# Recognizing a helical face of a MarR family regulator

A binder that lies against exposed helices faces two chemical tasks: it must cover nonpolar surface, and it must compensate the polar groups that lose water in the process. The site considered here, on a DNA-binding MarR family transcriptional regulator, posed both, with alanine, proline and leucine side chains lying among acidic and basic ones.

Target sequence: MSKLPRRESFGYQVNHLGRLFARALDRKIQPLGVSTGQMPTLLALFEQDGLSQKELIARVQVEQPTLANTLNRMERDGLVQRESDDQDKRSSRFFLTEKARDIQSPLIASARAINALAVTGFAEQEQQQLLDLLTRMIGNLQTGGHT

Starting design, a helical minibinder of 74 residues: DRERDRILFDWTASHFADLVSSGPSREIYRATFEFFAAMKQRLEERGLEGSPAYRLLARLLPELEEIIEEQARQ

Folding the sequences together gives this model.
Amino acid sequence: MSKLPRRESFGYQVNHLGRLFARALDRKIQPLGVSTGQMPTLLALFEQDGLSQKELIARVQVEQPTLANTLNRMERDGLVQRESDDQDKRSSRFFLTEKARDIQSPLIASARAINALAVTGFAEQEQQQLLDLLTRMIGNLQTGGHT
Amino acid sequence: DRERDRILFDWTASHFADLVSSGPSREIYRATFEFFAAMKQRLEERGLEGSPAYRLLARLLPELEEIIEEQARQ
């Protein structure tokens, strides 16, 4: 009982996998002028352009200061433009630029390729079971506080 | 512009090389075909049919189609 083998630790394995996913994705998208941290926001805007910061926070599930910093960097990098909200002048709406639209397909393809690589050799049913189990783990941690 | 075209060219070449090296399922080749076709179409909309990235995509789409058809015969 004096050690916890790394192979038997869900937390260690999930964190290690997360770093591997982030590194692999960054290799494919950094040459396109995008960082891994910007991807969730870009994907949300690809689904629906012109979202407010509040709407983006809800979709991306991050803290407001983190998203605000990400949006500022994306604007600096030429990926989004902010505009005043006509219905609430105190807030902004964010729109994809032509630069972002030009790299939309490569960005999505890169994410899908990394996912496909990670599950190489898995049957389709294994892939679905893995996603289900991960979703259940996320749910347990969101509702529980088991420590 | 020329820098954006070079970026797209390099990404496309690298992505295709990784794809062929990994030998993924037919579904992944089909998805790649659709992404490359969408990229080619966007370059057409911008009037860039003569660009290096466009020419690469135009060459690779038939290659992807042949790979997909070969897998179907197996």
């Amino acid at each position: 009982m004096s050690k916890l083998p790394r192979r038997e630790s869900f937390g260690y394995q999930v964190n290690h996998l997360g770093r591997l996913f982030a590194r692999a994705l960054d290799r494919k998208i950094q040459p396109l002028g995008v960082s891994t941290g910007q991807m969730p926001t870009l994907l949300a805007l690809f689904e629906q352009d012109g979202l407010s910061q509040k709407e983006l926070i809800a979709r991306v599930q991050v803290e407001q200061p983190t998203l605000a910093n990400t949006l500022n960097r994306m604007e600096r990098d030429g990926l989004v433009q902010r505009e005043s909200d006509d219905q609430d002048k105190r807030s902004s709406r964010f729109f994809l630029t032509e630069k972002a639209r030009d790299i939309q397909s490569p960005l999505i393809a890169s994410a899908r390729a990394i996912n496909a690589l990670a599950v190489t050799g898995f049957a389709e049913q294994e892939q679905q079971q893995l996603l289900d189990l991960l979703t259940r783990m996320i749910g347990n941690l969101q509702t529980g506080g088991h420590t | 512009d020329r820098e954006r075209d070079r970026i797209l060219f390099d990404w496309t070449a690298s992505h295709f090389a990784d794809l062929v090296s990994s030998g993924p399922s037919r579904e992944i080749y089909r998805a790649t075909f659709e992404f490359f076709a969408a990229m080619k179409q966007r370059l057409e909309e911008r009037g860039l049919e003569g660009s290096p990235a466009y020419r690469l995509l135009a060459r690779l789409l038939p290659e992807l189609e042949e790979i997909i058809e070969e897998q179907a015969r197996q």

All structures and binding outcomes described here were computed, not measured.

In the starting complex, binder helix 1 laid Ile7 against target Leu32 and Trp11 across target Leu32, Pro106 and Ala109, while its His15 and Asp18 engaged target Lys28. Binder helix 2 set Phe35 and Met39 along the target stretch from Ser105 to Arg112. The binder's Arg4, Arg42 and Arg46 formed salt bridges with target Asp102.

Each trial introduced mutations into the incumbent, the best binder up to that point, and they were carried forward only if the variant displaced it.

## Helix 2 and the target surface from Glu98 to Arg112

Trial 1, Ala31Glu + Phe35Tyr + Glu70Arg, was predicted to bind better and became the incumbent. Tyr35 preserved the phenylalanine's packing against target Ser105, Ile108, Ala109 and Arg112, adding a hydroxyl that may suit a partly exposed site. Glu31 brought a negative charge just within reach of target Arg112, where alanine had made no steady contact. Position 70, on helix 3, stayed clear of the target. No single mutation could be credited.

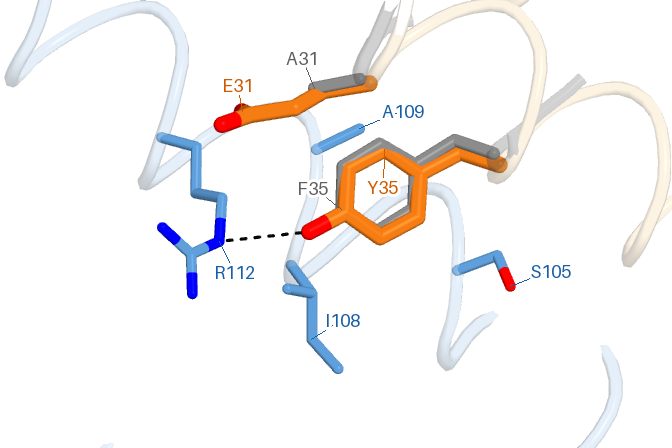
Phe35Tyr and Ala31Glu beside target Ser105, Ile108, Ala109 and Arg112, with old side chains gray, new ones orange and target residues blue. Here and below, any dashes link polar atoms that lie close in one sampled model; the description keeps to bonds found in a majority of the models.

In trial 2, Leu8Val + Arg42Gln + Arg46Glu, predicted binding was much weaker. Arg42 had formed salt bridges with target Glu98 and Asp102 and a hydrogen bond to the Glu98 backbone, whereas glutamine only grazed target Arg101 and Asp102. Glu46 turned attraction to Asp102 into a meeting of like charges. Position 8 made only light contact with either side chain, so lost charge pairing seemed the likelier cause.

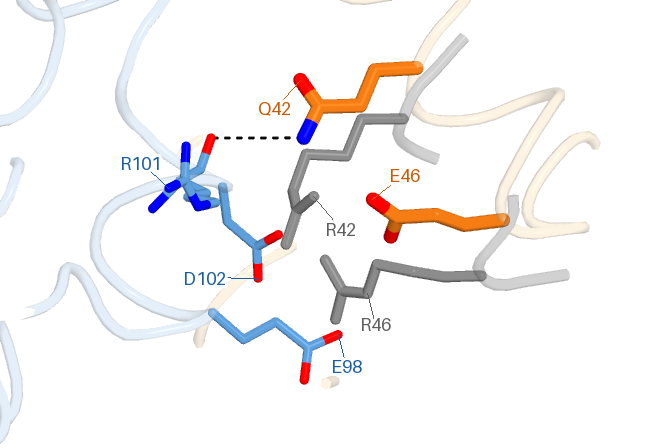
Arg42Gln and Arg46Glu with target Glu98, Arg101 and Asp102.

Trial 3, Ile7Ala + Glu31Ala + Tyr35Asp, left predicted binding about the same, and the incumbent stayed. Ala7 gave up most of the contact with target Leu32. Asp35 retained only target Ala109 of the ring's packing partners but formed a salt bridge with target Arg112, against which Ala31 now rested. The new ion pair may have offset the lost packing.

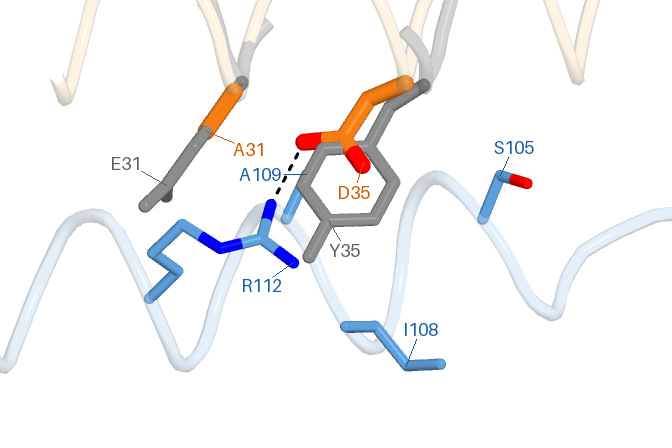
Tyr35Asp and Glu31Ala with target Ser105, Ile108, Ala109 and Arg112.

Arg42Tyr + Arg46His, in trial 4, was strongly disfavored by the calculation. Tyr42 lay against target Asp102 and hydrogen-bonded to it, and His46 brushed target Glu98, but both positions lost their salt bridges. Largely neutral side chains appeared to be poor substitutes for cations here, even though binder Arg4 picked up a bridge to Glu98.

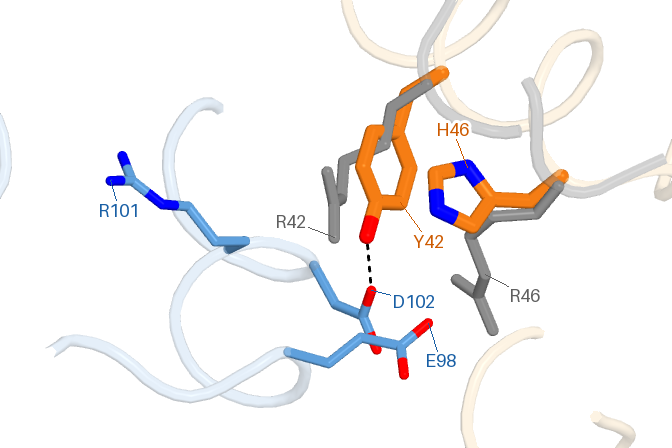
Arg42Tyr and Arg46His with target Glu98, Arg101 and Asp102.

## Helix 1 opposite target Lys28 and Leu32

Trial 5, Ile7Val + Trp11His + Met39Leu, was predicted to bind far worse. The variant could not be placed reliably, so its contacts were unknown. In the incumbent, Trp11 spanned target Leu32, Pro106 and Ala109 and hydrogen-bonded to target Ser110, with binder Ile7 and Met39 packing alongside. Histidine can donate a hydrogen bond but covers less surface than an indole, and the combined changes plausibly loosened this nonpolar cluster.

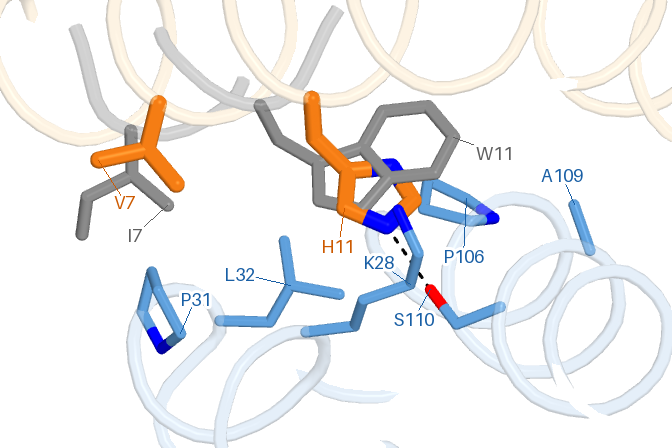
Trp11His and Ile7Val with target Lys28, Pro31, Leu32, Pro106, Ala109 and Ser110.

For Leu8Glu + Trp11Met + Glu31Tyr, trial 6, the predicted effect was strongly negative. Again no dependable arrangement emerged. Methionine offered neither the flat ring of Trp11 nor its hydrogen bond donor. Glu8 put an acid where leucine had skimmed target Asp102, and Tyr31 removed one near target Arg112. Any of these could have contributed.

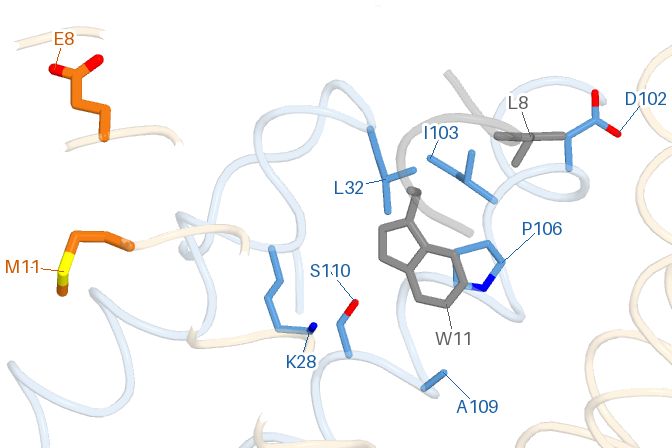
Trp11Met and Leu8Glu, laid onto the earlier pose, near target Leu32, Asp102, Ile103, Pro106, Ala109 and Ser110.

Trial 7, Asp18Glu + Thr32Asn, was favored by the calculation, and both mutations joined the incumbent. Glu18 kept the salt bridge to target Lys28, perhaps reaching it more comfortably with an extra methylene. On helix 2, Asn32 lightly touched target Ala109, where threonine had had no steady partner, while binder Ile28 eased away from target Ala116. These small shifts did not clearly explain the gain.

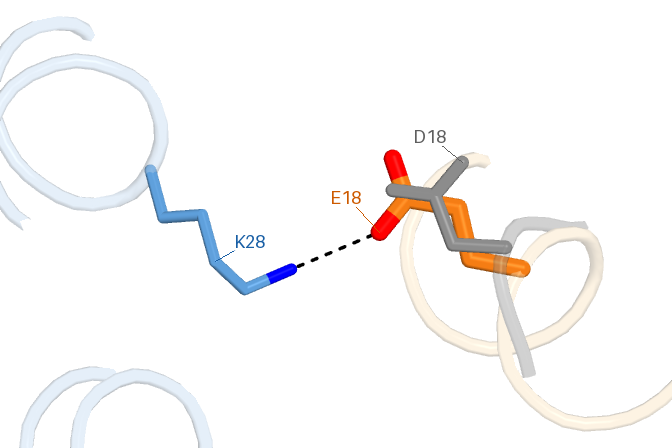
Asp18Glu with target Lys28.

## Around target Ala109 and Asp102

In trial 8, Tyr35His + Arg46Glu was expected to hurt binding severely. His35 packed against target Ile108 and Ala109, just as tyrosine did in the incumbent. Glu46, however, faced target Glu98 and Asp102 with a like charge where arginine had bridged both. Repulsion was the more probable cause, consistent with trial 2.

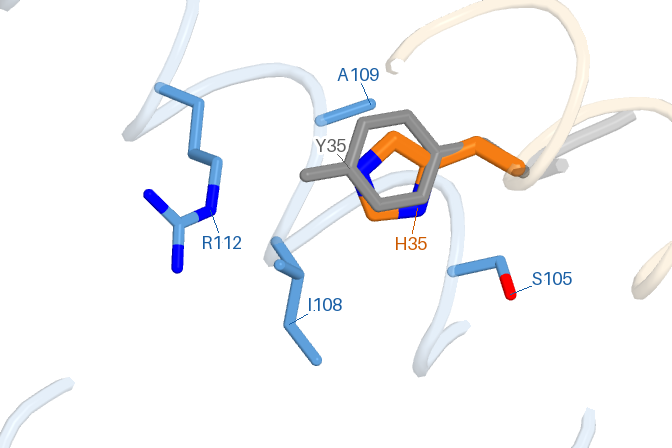
Tyr35His with target Ser105, Ile108, Ala109 and Arg112.

Trial 9, His15Phe + Val20Leu + Tyr35Asp, gave weaker predicted binding. On helix 1, Phe15 added target Ala113 to the histidine's contact with target Ala109, and position 20 remained outside the interface. Asp35 again paired with target Arg112 while losing target Ile108. Unlike in trial 3, binder Glu31 was still one turn away, so the two acids may have competed for one arginine.

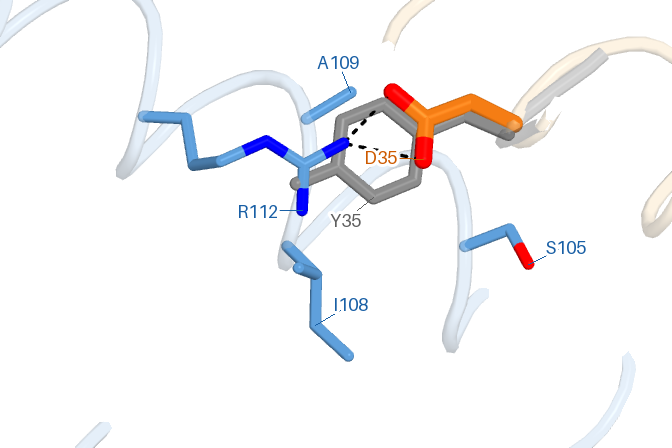
Tyr35Asp with target Ser105, Ile108, Ala109 and Arg112.

With Arg4Glu + Ile7Val + Arg42Tyr, trial 10 was predicted to bind much worse. The binder settled in a different orientation. Glu4 lost the arginine's contacts with target Lys99 and Asp102, and Val7 left target Leu32. Tyr42 lay against target Leu32, Asp102 and Ile103 with no salt bridges. The shift suggested that the arginines helped set the binder's position.

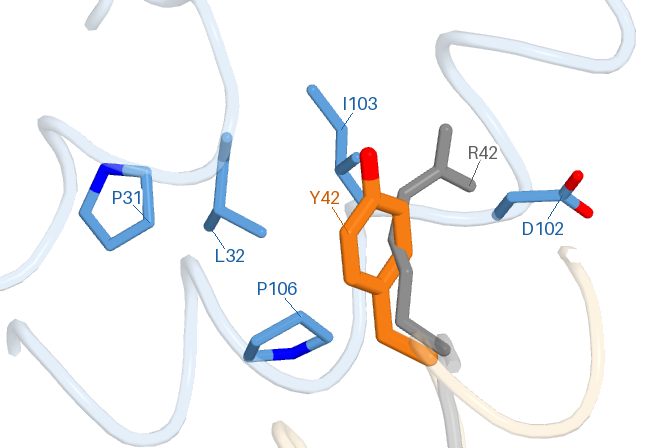
Arg42Tyr, with the old binder laid onto the new pose, among target Pro31, Leu32, Asp102, Ile103 and Pro106.

Tyr35Gln + Glu45Arg, trial 11, had a negative predicted effect. Gln35 kept the contacts with target Ile108 and Ala109 and added packing and a hydrogen bond at target Ser105, while position 45 made no steady contact before or after. The contacts did not account for the loss, although an exposed hydrogen bond often gains little over one made with water.

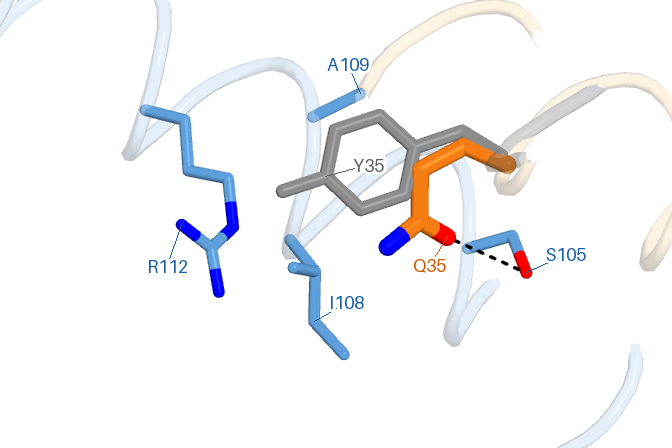
Tyr35Gln with target Ser105, Ile108, Ala109 and Arg112.

Trial 12, Glu27Asn + Tyr35Asp + Arg42Lys, was heavily disfavored by the calculation. Asn27 removed a like-charge approach to target Glu124, and Asp35 once more traded target Ile108 for a bridge to target Arg112. Lys42 still lay along target Arg101 and Asp102 but formed neither of the arginine's salt bridges. This hinted that position 42 needed the reach and branched hydrogen bonding of a guanidinium group as well as its charge.

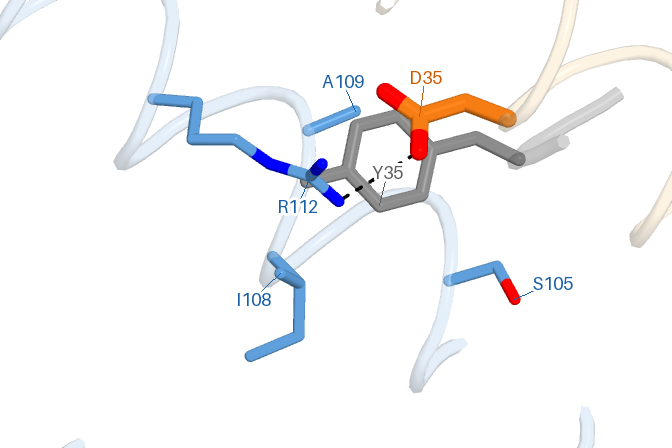
Tyr35Asp beside target Ser105, Ile108, Ala109 and Arg112.

## The center and edges of the contact face

In trial 13, Leu8Asp + Trp11Phe + Tyr35His, predicted binding was far weaker. No trustworthy complex was obtained. Phenylalanine kept position 11 aromatic but was smaller and could not hydrogen-bond to target Ser110, and Asp8 placed a carboxylate at a position near target Asp102, Ile103 and Pro106. Neither effect could be separated from that of the smaller ring at position 35.

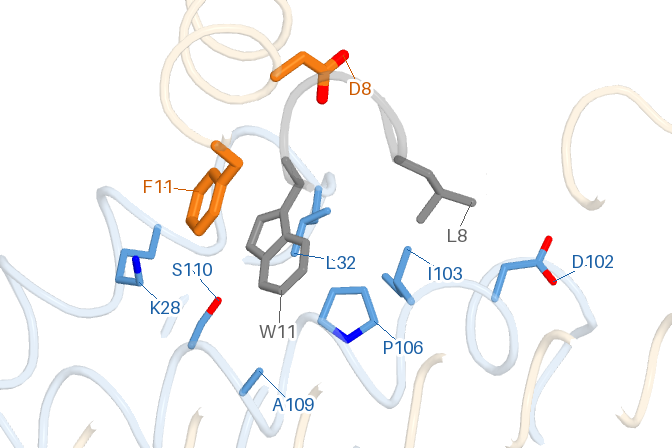
Trp11Phe and Leu8Asp, laid onto the earlier pose, near target Leu32, Asp102, Ile103, Pro106, Ala109 and Ser110.

Arg4Ala + Ile28Met, trial 14, was expected to hurt greatly, and the binder's placement became uncertain. Arg4 had rested on target Lys99 and paired with target Asp102, whereas Ile28 had only skimmed target Ala116. Loss of the arginine was the more plausible cause, in keeping with trial 10.

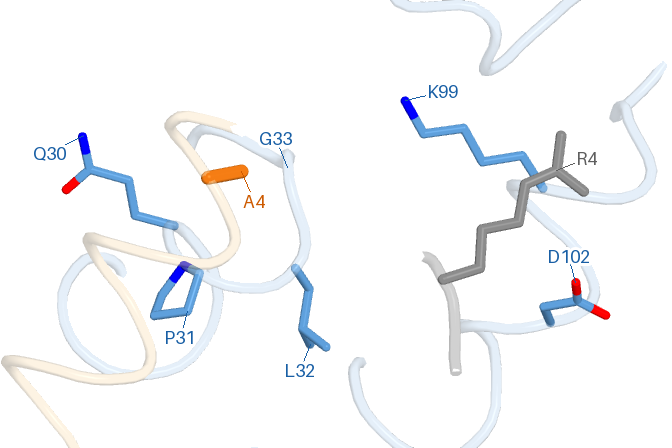
Arg4Ala, laid onto the earlier pose, near target Pro31, Leu32, Lys99 and Asp102.

Trial 15, Glu18Asp + Tyr35Trp, was predicted to bind worse. Asp18 still bridged to target Lys28, and Trp35 added target Ser105 and Arg112 to the tyrosine's contacts, but binder His15 lost its packing on target Ala109. The larger ring may have disturbed the fit, or the shorter acid may have undone a benefit of trial 7.

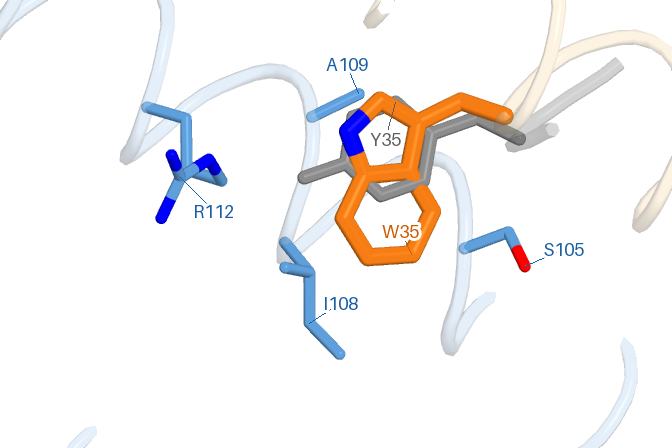
Tyr35Trp with target Ser105, Ile108, Ala109 and Arg112.

For trial 16, Ile28Tyr + Glu31Phe, the predicted effect was large and negative. Tyr28 exchanged a glancing contact with target Ala116 for packing on target Ala113 and Leu117. Phe31 lay against target Arg112 and Ala113, sacrificing the salt bridge that Glu31 made with that arginine in the incumbent. Added aromatic bulk apparently did not repay the lost ion pair.

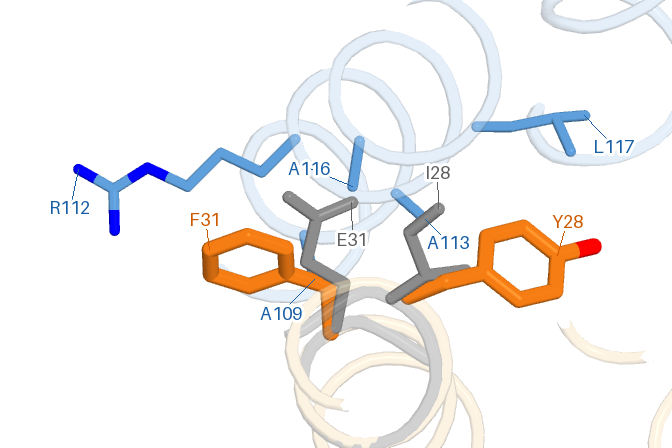
Glu31Phe and Ile28Tyr, with the old binder laid onto the new pose, near target Ala109, Arg112, Ala113, Ala116 and Leu117.

## Charged positions in and around the interface

Trial 17, Ala17Arg + Arg30Glu + Glu63Lys, gave stronger predicted binding and became the incumbent. None of these positions, one on each helix, steadily touched the target before or after, although binder Arg4 gained packing against target Asp102. Direct contacts did not explain the result, which may have reflected helix stability or the distribution of surface charge.

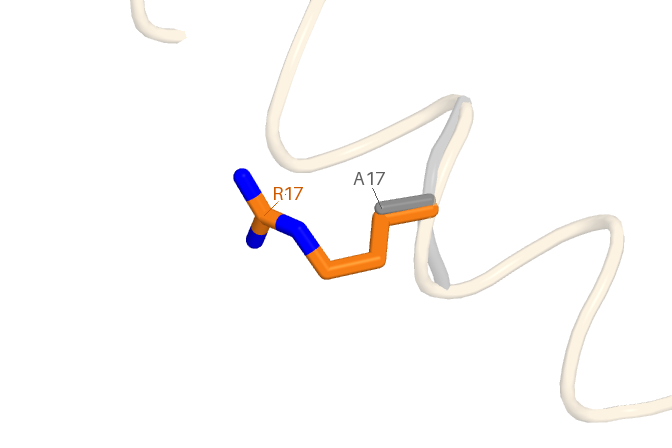
Ala17Arg, with no target residue close enough to be drawn.

Glu18Asp + Asn32Ile + Arg42Leu, trial 18, was strongly disfavored by the calculation and yielded no reliable binding geometry. Leucine could not reproduce the polar bonds of Arg42 to target Glu98 and Asp102. That loss probably dominated, though the shorter acid opposite target Lys28 and the branched side chain near target Ala109 may have added to it.

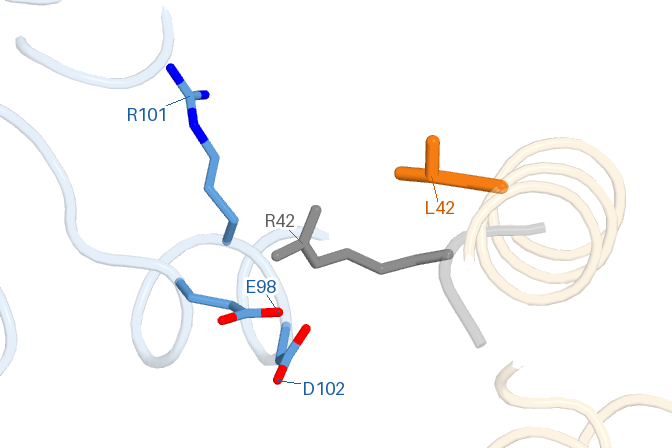
Arg42Leu, laid onto the earlier pose, with target Glu98, Arg101 and Asp102.

Trial 19, Trp11Glu + Arg42Leu + Arg46Gln, was predicted to bind far worse, and its position on the target was unresolved. A carboxylate replaced the indole that had covered target Leu32, Pro106 and Ala109, while two cations facing target Glu98 and Asp102 became neutral. Nonpolar packing and charge pairing had presumably been undermined together.

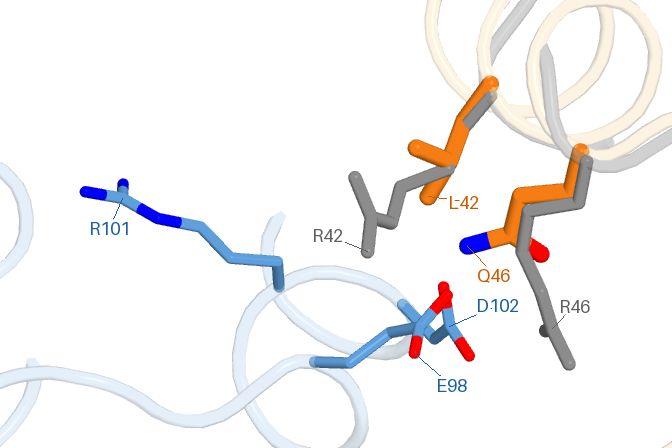
Arg42Leu and Arg46Gln, laid onto the earlier pose, with target Glu98, Arg101 and Asp102.

## The interface as a whole

The best design was that of trial 17, which also carried the mutations of trials 1 and 7. It was predicted to bind far better than the starting design, and its interface was modelled with confidence.

Final sequence: DRERDRILFDWTASHFRELVSSGPSREIYEENFEYFAAMKQRLEERGLEGSPAYRLLARLLPKLEEIIERQARQ

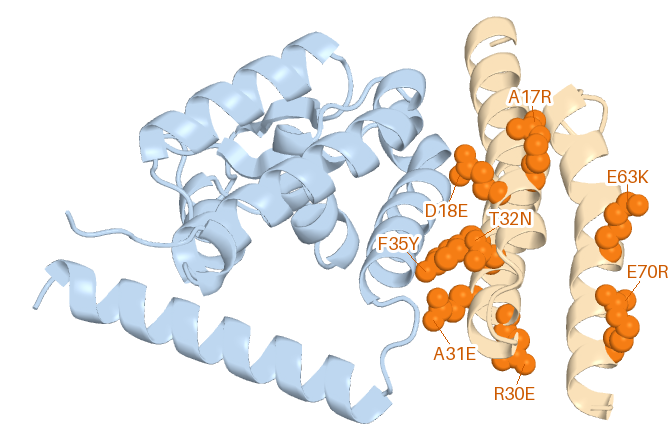
The final complex, with the target pale blue, the binder pale orange and side chains that differ from the start as orange spheres.

The predictions favored a binder with arginines at positions 4, 42 and 46, facing the acidic patch of target Glu98 and Asp102, and tryptophan at position 11, covering target Leu32, Pro106 and Ala109 while bonding to Ser110. Every variant that altered one of these four positions was predicted to bind far worse, although none was changed alone.

Around them, the preferred design had glutamates at 18 and 31, paired with target Lys28 and Arg112, and tyrosine at 35 against target Ile108 and Ala109. Binder Ile7, His15 and Met39 completed the packing. Some latitude existed here, since Asp35 was tolerated alongside alanines at 7 and 31.

The calculations argued against acids at binder positions 4, 8 and 46, near target Asp102, against smaller side chains at 11, against replacing Arg42 even with lysine, and against paired aromatic rings at 28 and 31.